# Binding a charged helical surface on a Clostridium helix-turn-helix protein

This site asks a binder to cover nonpolar side chains that lie among charged ones. The target, a helix-turn-helix domain protein from Clostridium, presents leucine, alanine and threonine on its helices, alongside aspartate, glutamate, lysine and arginine. Burying the former is generally favorable, while the latter need water or a polar partner.

Target sequence: MFKERLRSYRENELKLSTKREMAEKIGVSEQLYAMVERGDRLPSNDFLRKLVLYSNMPEEYWRYGIQSETDLIAKRKQFKSIENTTLELIDEGYITDINFSKDVEDLLITALKADIQHLLLRKNNKD

The starting design is a 69-residue minibinder: SEEEFLELLERSPESNRAKEYAQIYFDAQVKKIKKKKKLSKEEEEEEIEYIMNLAVILLRSLHKALVEQ

Folding the sequences together gives this model.
């Protein structure tokens, strides 16, 4: 969860005992920072932008717990995008057999392109 | 509408990569819809809403692939 990653970063990585110090470092008010870390308020896009700039960790890390793009590429299983998309389309009733609409076909191709991009990045990372 | 989809993406917690692919799909399909002849405004909006529903499925499925094993 975002609030837990934020608190862990402050306490364990930066070793800052106060929320005031953390708020000063990322450039937000102490009140806003405290509300976000407690979970009383979701982080705004501006809050996340400032956190990304300060931490040098990508937005995907903060939102979803993705450690780094390199680690994600190495650990992510192949062809998960088309698998997940196909299963969801079946569950939602858009696919009942192999004779699905052109709009669904185009959707599946988009998901496949995401999988191909993942494979291309993975090969580049191994080199 | 196109504005509704943009607001949905801005408020969505999904990853930026998943949003990029969903946006690419949505824009391409809306362009095809607008090239169709003899659609009423109501018919065009219905087709755009259908495409938006598919793009939301893509958004969630791609995000799941990025963050789940």
């Amino acid at each position: 969860m975002f609030k837990e990653r934020l608190r862990s970063y402050r306490e364990n990585e930066l070793k800052l005992s106060t929320k005031r110090e953390m708020a000063e470092k990322i450039g937000v008010s102490e009140q806003l920072y405290a509300m976000v870390e407690r979970g009383d308020r979701l982080p705004s896009n501006d809050f996340l932008r400032k956190l990304v700039l300060y931490s040098n960790m990508p937005e995907e890390y903060w939102r979803y717990g993705i450690q780094s793009e390199t680690d994600l590429i190495a650990k992510r299983k192949q062809f998960k995008s088309i698998e997940n998309t196909t299963l969801e389309l079946i569950d939602e009733g858009y696919i009942t057999d192999i004779n699905f609409s052109k709009d669904v076909e185009d959707l599946l191709i988009t998901a496949l392109k995401a999988d191909i991009q993942h494979l291309l990045l993975r090969k580049n990372n191994k080199d | 509408s196109e504005e509704e989809f943009l607001e949905l993406l801005e408020r969505s917690p999904e990853s930026n990569r998943a949003k990029e692919y969903a946006q690419i799909y949505f824009d391409a399909q809306v362009k095809k819809i607008k090239k169709k002849k003899k659609l009423s405004k109501e018919e065009e909006e219905e087709e755009i809403e259908y495409i938006m529903n598919l793009a939301v499925i893509l958004l969630r499925s791609l995000h799941k692939a990025l963050v789940e094993q």

All structures and binding outcomes here come from a structure prediction model, not from measurement. The binder meets the target mainly through its helices 2 and 3. Each variant is made from the best design so far, the parent, and its edits carry forward only if it improves on that parent.

## 1. K64G

K64G leaves predicted binding about the same. The lysine, on binder helix 3, only grazes target N84, and glycine does likewise. Binder E68 gains a salt bridge to target K80 without evident benefit, so the starting design remains the parent.

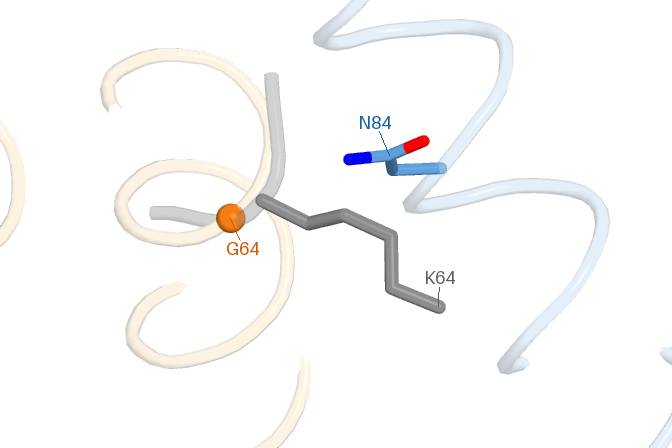
K64G beside target N84, with the old side chain in gray, the new one in orange and target residues in blue. Each close-up shows one of several predicted models, with close polar atoms joined by dashes; some don't hold up in repeat predictions, and the text doesn't count them.

## 2. Q69N

With Q69N, the design is about as likely to bind, by the model. The binder's last residue goes from brushing target K75 to brushing target K75, K77 and K80. Neither amide makes a firm contact, which probably explains why the shorter one serves equally well.

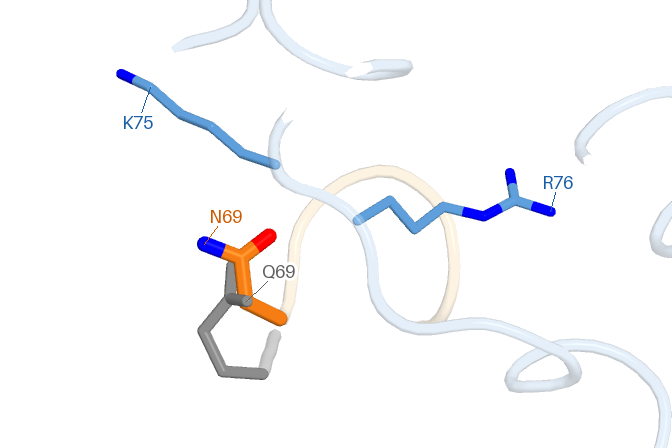
Q69N with target K75 and R76.

## 3. E14A and N16P

Together, E14A and N16P make no appreciable difference to predicted binding. In the parent, loop residue E14 lightly touches target R63 and Y64, while binder N16, at the start of helix 2, skims target E59 and E60. Neither replacement holds a steady contact, but there is little to lose. Proline is also usually tolerated in a helix's first turn.

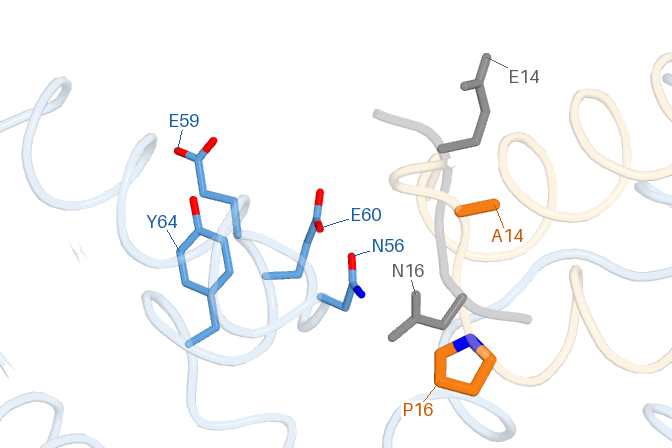
E14A and N16P with target N56, E59, E60 and Y64.

## 4. Y21I

Y21I gives a predicted binder on a par with the parent. The helix 2 tyrosine lies against target T110 and A114 and hydrogen bonds to target Q117, whereas isoleucine hardly reaches T110 and A114. Other contacts also go, including the salt bridge from binder R17 to target E69 and the hydrogen bond from binder S61 to target T85. The contacts do not explain why these losses cost so little.

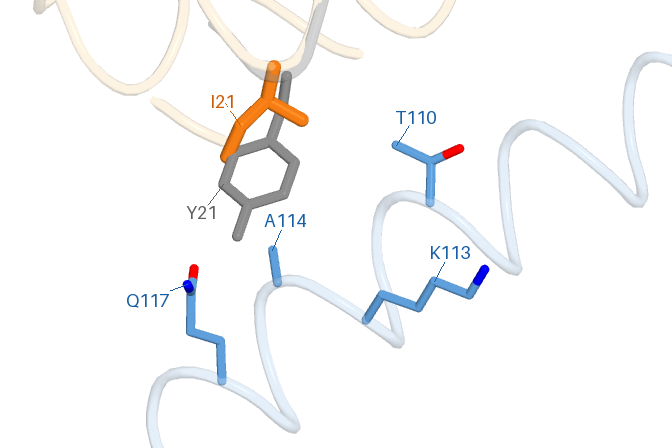
Y21I with target T110, K113, A114 and Q117.

## 5. Y25W and L62T

Combining Y25W with L62T is predicted to weaken binding greatly. In the parent, Y25 on helix 2 hydrogen bonds to the backbone of target D103 and rests on target D106 and L107. Binder L62, on helix 3, covers target S81 and A111.

The model cannot place this variant with confidence, so there are no new contacts to interpret. Tryptophan may be too bulky here, and threonine is more polar and less helix-friendly than leucine, but either edit could be responsible.

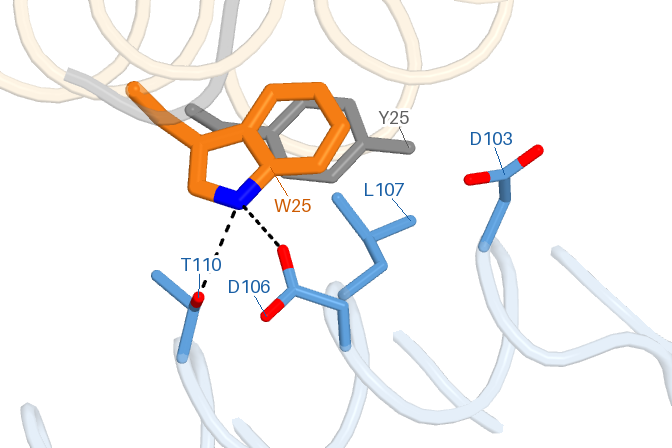
Y25W with target D103, D106, L107 and T110.

## 6. E14D

Predicted binding holds steady with E14D. The shorter acid gives up glutamate's glancing contact with target R63 and Y64, and binder H63 stops leaning on target Y64. As with alanine in variant 3, the result suggests that this loop side chain contributes little.

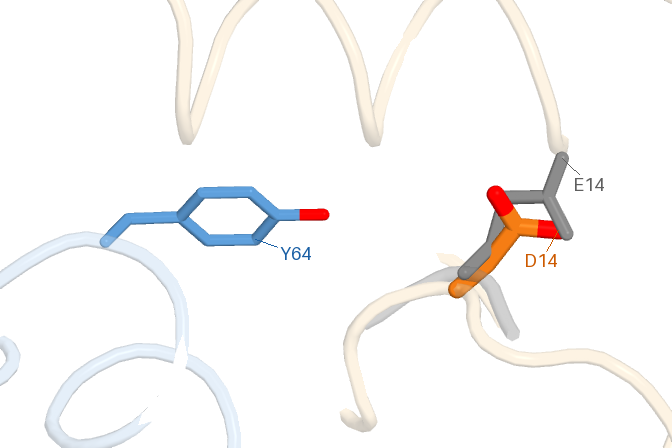
E14D with target Y64.

## 7. Y21W

Y21W is predicted to strengthen binding, and this variant becomes the parent. Tryptophan keeps tyrosine's packing against target T110 and A114 and still hydrogen bonds to target Q117. It also spreads onto target K113 and Q117, while binder L62 now reaches target A114.

The likely benefit is broader coverage: a large, flat indole can lie over small residues and the carbon stems of lysine and glutamine. Since isoleucine matches tyrosine, however, the outcome does not simply track size.

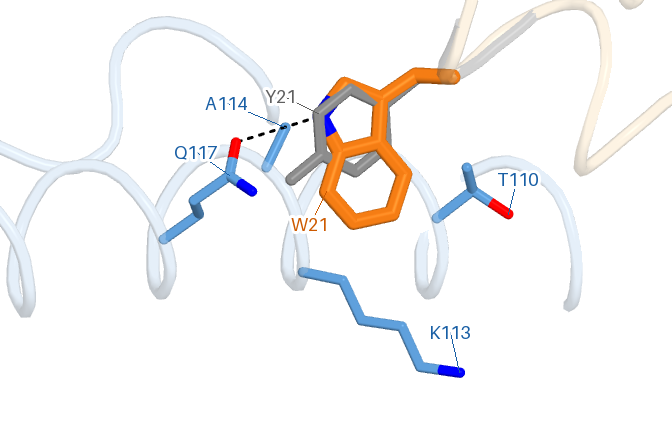
Y21W with target T110, K113, A114 and Q117, the old binder overlaid on the new pose.

## 8. L54Y and S61G

The variant carrying L54Y and S61G is a far poorer predicted binder. On helix 3, tyrosine retains leucine's contacts with target Y94, D103 and L107 and adds target L89 and V104. Yet binder Q29, Y50 and I51 all lose contacts with target D103. At binder position 61, serine's snug fit against target N84 and T85 gives way to faint contact.

The larger ring may push its neighbors off the target, and glycine may loosen both the helix and its packing. The two effects cannot be separated here.

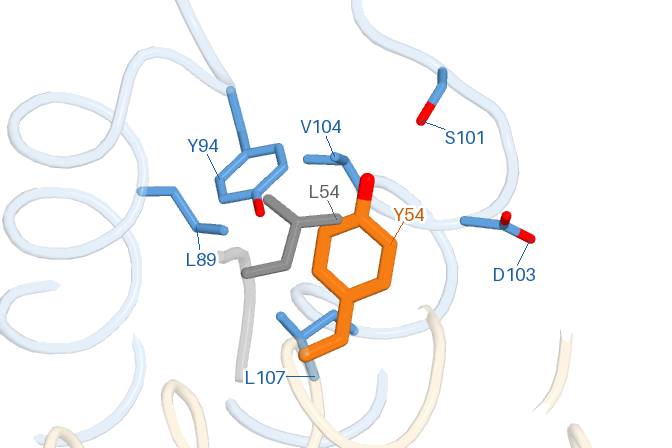
L54Y with target L89, Y94, S101, D103, V104 and L107.

## 9. Q29S

Q29S neither strengthens nor weakens predicted binding noticeably. The helix 2 glutamine hydrogen bonds to target D103 and D106 and sits against the latter, while serine makes no lasting contact. Water can replace exposed hydrogen bonds, which may be why these are dispensable.

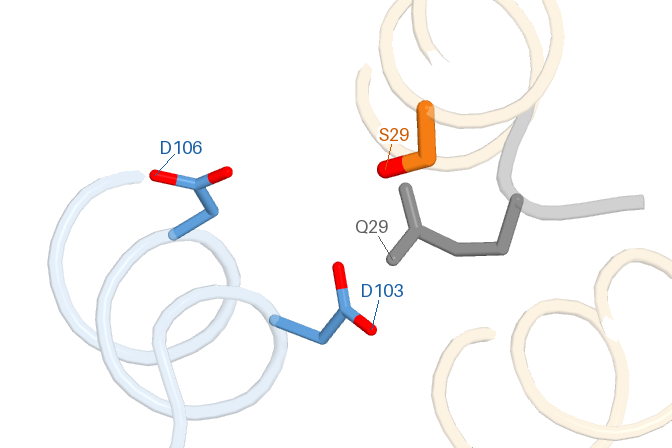
Q29S with target D103 and D106.

## 10. Y25F

By the model, Y25F is about as likely to bind as the parent. Removing the hydroxyl removes the hydrogen bond to the backbone of target D103, but the ring stays against target D106 and L107 and also meets target T110. Ring packing therefore appears sufficient at this position.

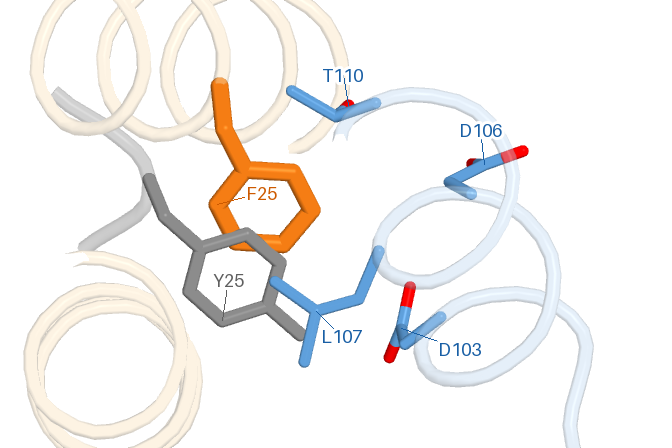
Y25F with target D103, D106, L107 and T110.

## 11. R17Y and W21Y

R17Y paired with W21Y leaves predicted binding essentially level. Early in binder helix 2, position 17 trades a hydrogen bond to target Q117 for one to target R76, plus packing against target I73. Binder Y21 keeps most of tryptophan's contacts, apart from its packing against target Q117. Elsewhere, binder L66 gains target I73 and binder V67 leaves target Y64.

Because W21Y reverses an earlier gain, Y17 may be compensating, though it is not tested alone on this parent. The parent keeps R17 and W21.

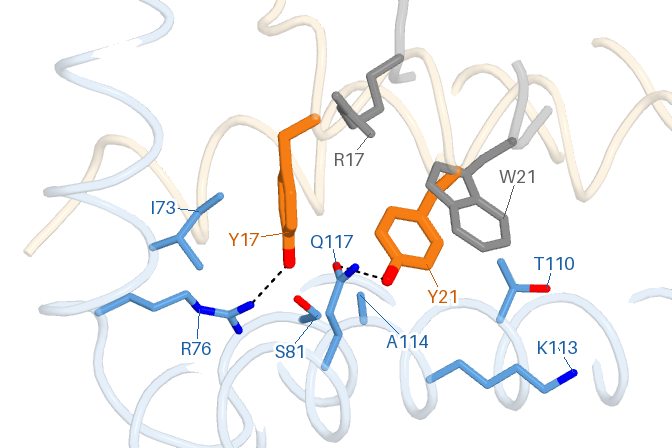
R17Y and W21Y with target I73, R76, S81, T110, K113, A114 and Q117.

## 12. Y25K and V67W

With Y25K and V67W, predicted binding is much weaker. No reliable complex emerges, leaving only the parent's contacts as a guide. Lysine removes the ring that lies on target D106 and L107, and tryptophan adds bulk at the end of helix 3, where valine meets target Y64 and I66.

Both variants that replace tyrosine 25 with something other than phenylalanine fare badly. That hints at a shape requirement, but each carries a second edit.

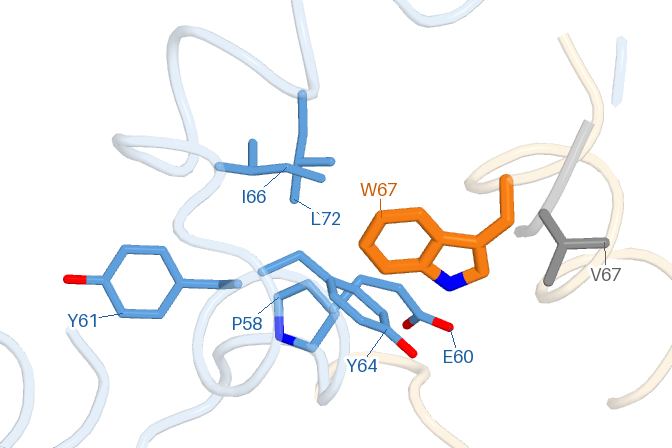
V67W with target P58, E60, Y61, Y64, I66 and L72.

## 13. I57S and Q69D

I57S with Q69D makes the design less likely to bind, by the model. The helix 3 isoleucine nestles among target E88, L89, E92 and Y94, whereas serine offers only a hydrogen bond to E92. Binder L62 also loses its packing against target A114.

Binder position 69 has no stable contact before or after, so lost nonpolar packing at 57 is the likelier cause. An effect of the added terminal charge cannot be excluded.

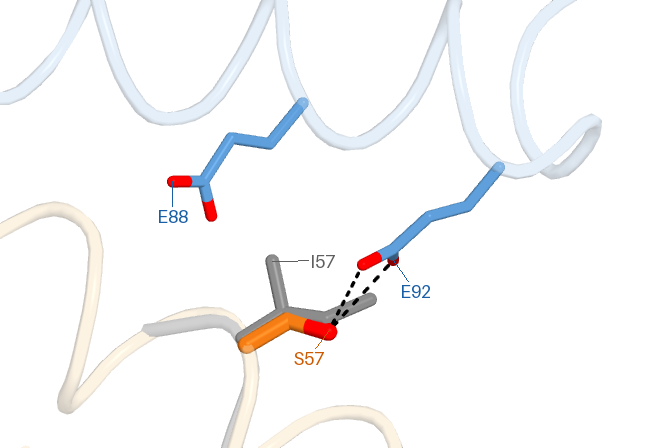
I57S with target E88 and E92, the old binder overlaid on the new pose.

## 14. I57V and L58F

The I57V and L58F variant is a comparable predicted binder to the parent. Valine holds on to target E88 and L89 but gives up target E92 and Y94. Next along helix 3, phenylalanine covers target L107, T110 and A111, just as leucine does, and binder L62 loses target A114. These neighboring positions seem to tolerate size changes that keep them nonpolar, at least in combination.

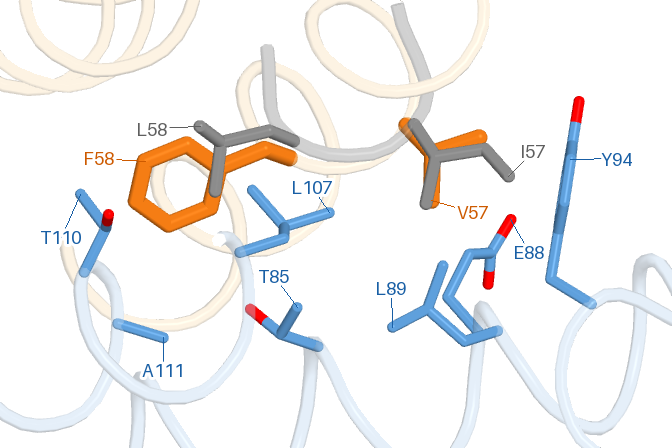
I57V and L58F with target T85, E88, L89, Y94, L107, T110 and A111.

## 15. H63D and K64P

H63D and K64P together are predicted to weaken binding sharply. The original residues make only marginal contact, H63 with target Y64 and K64 with target N84. In the variant the binder shifts: aspartate grazes target K80, proline grazes target I66, L72 and K80, and binder A65 loses its packing against that lysine.

Since glycine is tolerated at 64, loss of the binder's lysine is an unlikely cause. Proline probably distorts helix 3 by breaking its backbone hydrogen bonding, although aspartate may contribute.

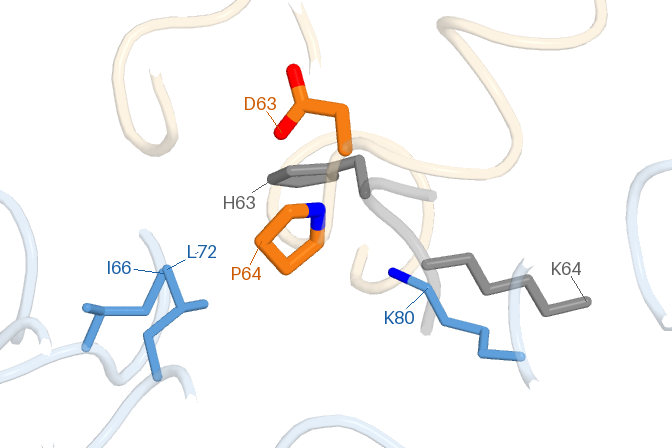
H63D and K64P with target I66, L72 and K80, the old binder overlaid on the new pose.

## 16. R17E and L62V

Predicted binding is stronger with R17E and L62V, and both edits pass into the new parent. Binder position 17 exchanges its hydrogen bond to target Q117 for a salt bridge with target R76, despite lying near the like charge of target E69. Valine only brushes target S81 and A114, where leucine packs against both and against target A111. Binder W21 loses its hydrogen bond to target Q117, and binder I57 its packing against target E92.

With other contacts thinning, the salt bridge is a plausible source of the gain, but this pair does not isolate it.

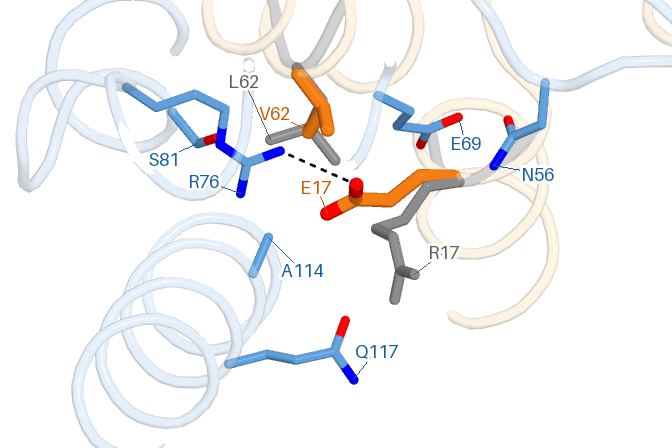
R17E and L62V with target N56, E69, R76, S81, A114 and Q117, the old binder overlaid on the new pose.

## 17. E7R and Q69N

E7R plus Q69N has little effect on predicted binding. Position 7, on binder helix 1, has no persistent target contact with either charge. At the binder's end, a backbone hydrogen bond to target K77 gives way to light contact with target K75 and K77, again suggesting that the terminus matters little.

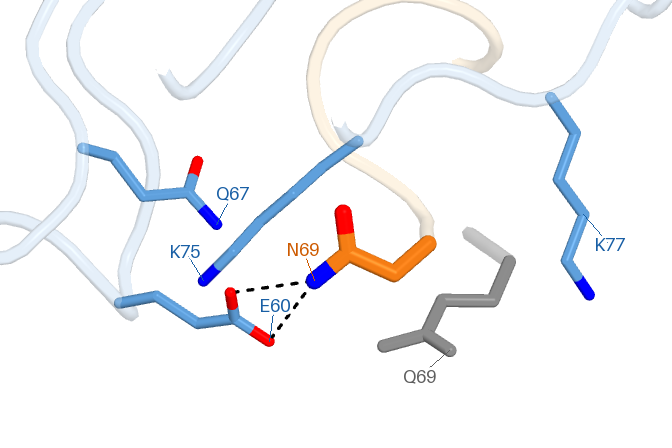
Q69N with target E60, Q67, K75 and K77.

## 18. E17Y

E17Y yields a poorer predicted binder. Tyrosine gives up the salt bridge to target R76, rests on target I73 and hydrogen bonds to the backbone of target A114, while its own backbone bonds to target E69. Binder N16, W21 and L66 also gain contacts, with target E69, Q117 and I73 respectively.

This single edit shows that glutamate is favored over tyrosine in this parent. The charge pair with target R76 apparently outweighs all those additions.

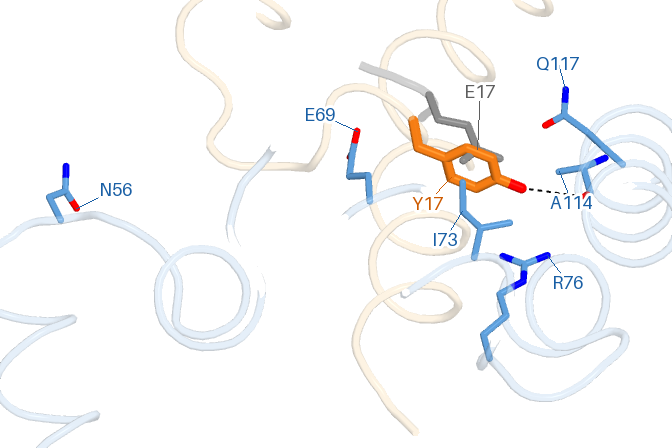
E17Y with target N56, E69, I73, R76, A114 and Q117.

## 19. Y50R

Y50R leaves the modelled likelihood of binding roughly unchanged, and the parent stays. The helix 3 tyrosine lies against target Y94 and D103. Arginine preserves the packing against Y94, forms a salt bridge with D103 and hydrogen bonds to target S101. Binder S61 gains a hydrogen bond to the backbone of target T85, while binder Q29 loses packing against target D106. New polar contacts and lost packing seem to balance.

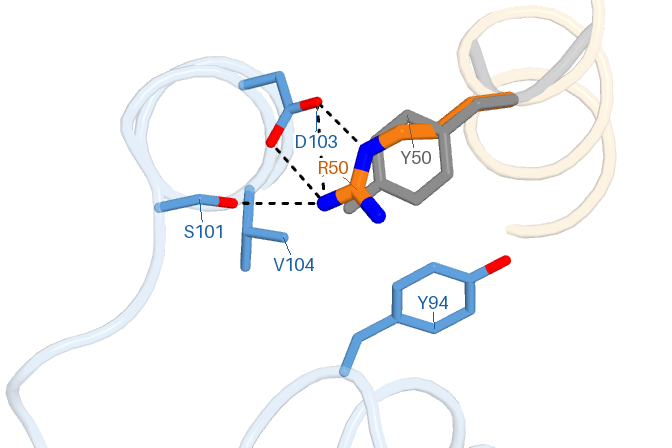
Y50R with target Y94, S101, D103 and V104, the old binder overlaid on the new pose.

## What this target wants from a binder

The best design overall is variant 16, carrying R17E, Y21W and L62V. It is a far better predicted binder than the starting design, and its interface is modelled with confidence.

Final sequence: SEEEFLELLERSPESNEAKEWAQIYFDAQVKKIKKKKKLSKEEEEEEIEYIMNLAVILLRSVHKALVEQ

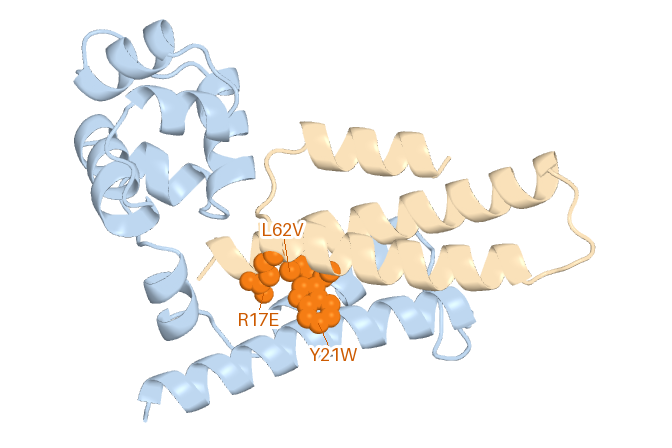
The final complex, with the target in pale blue, the binder in pale orange and the side chains changed by R17E, Y21W and L62V as orange spheres.

The predictions favor a nonpolar core spread across binder helices 2 and 3. On helix 2, that means tryptophan at 21, over target T110, K113, A114 and Q117, and tyrosine or phenylalanine at 25, over target D106 and L107. On helix 3, leucine at 54 and nonpolar residues at 57 and 58 cover target L89, Y94, L107 and A111, while binder S61 fits against target N84 and T85.

Among polar contacts, the best supported is glutamate at binder position 17, paired with target R76. Binder positions 7, 14, 29, 50 and 69 look more permissive. Valine at 62 is compatible with the best design, but its own contribution is unknown.

The predictions argue against tyrosine in place of binder E17. More tentatively, because the evidence comes from paired edits, they disfavor proline within helix 3, serine at 57, lysine or tryptophan at 25, and extra bulk at 54 combined with glycine at 61. Overall, they favor intact helices, well-fitted nonpolar side chains and a well-placed charge over simply adding contacts.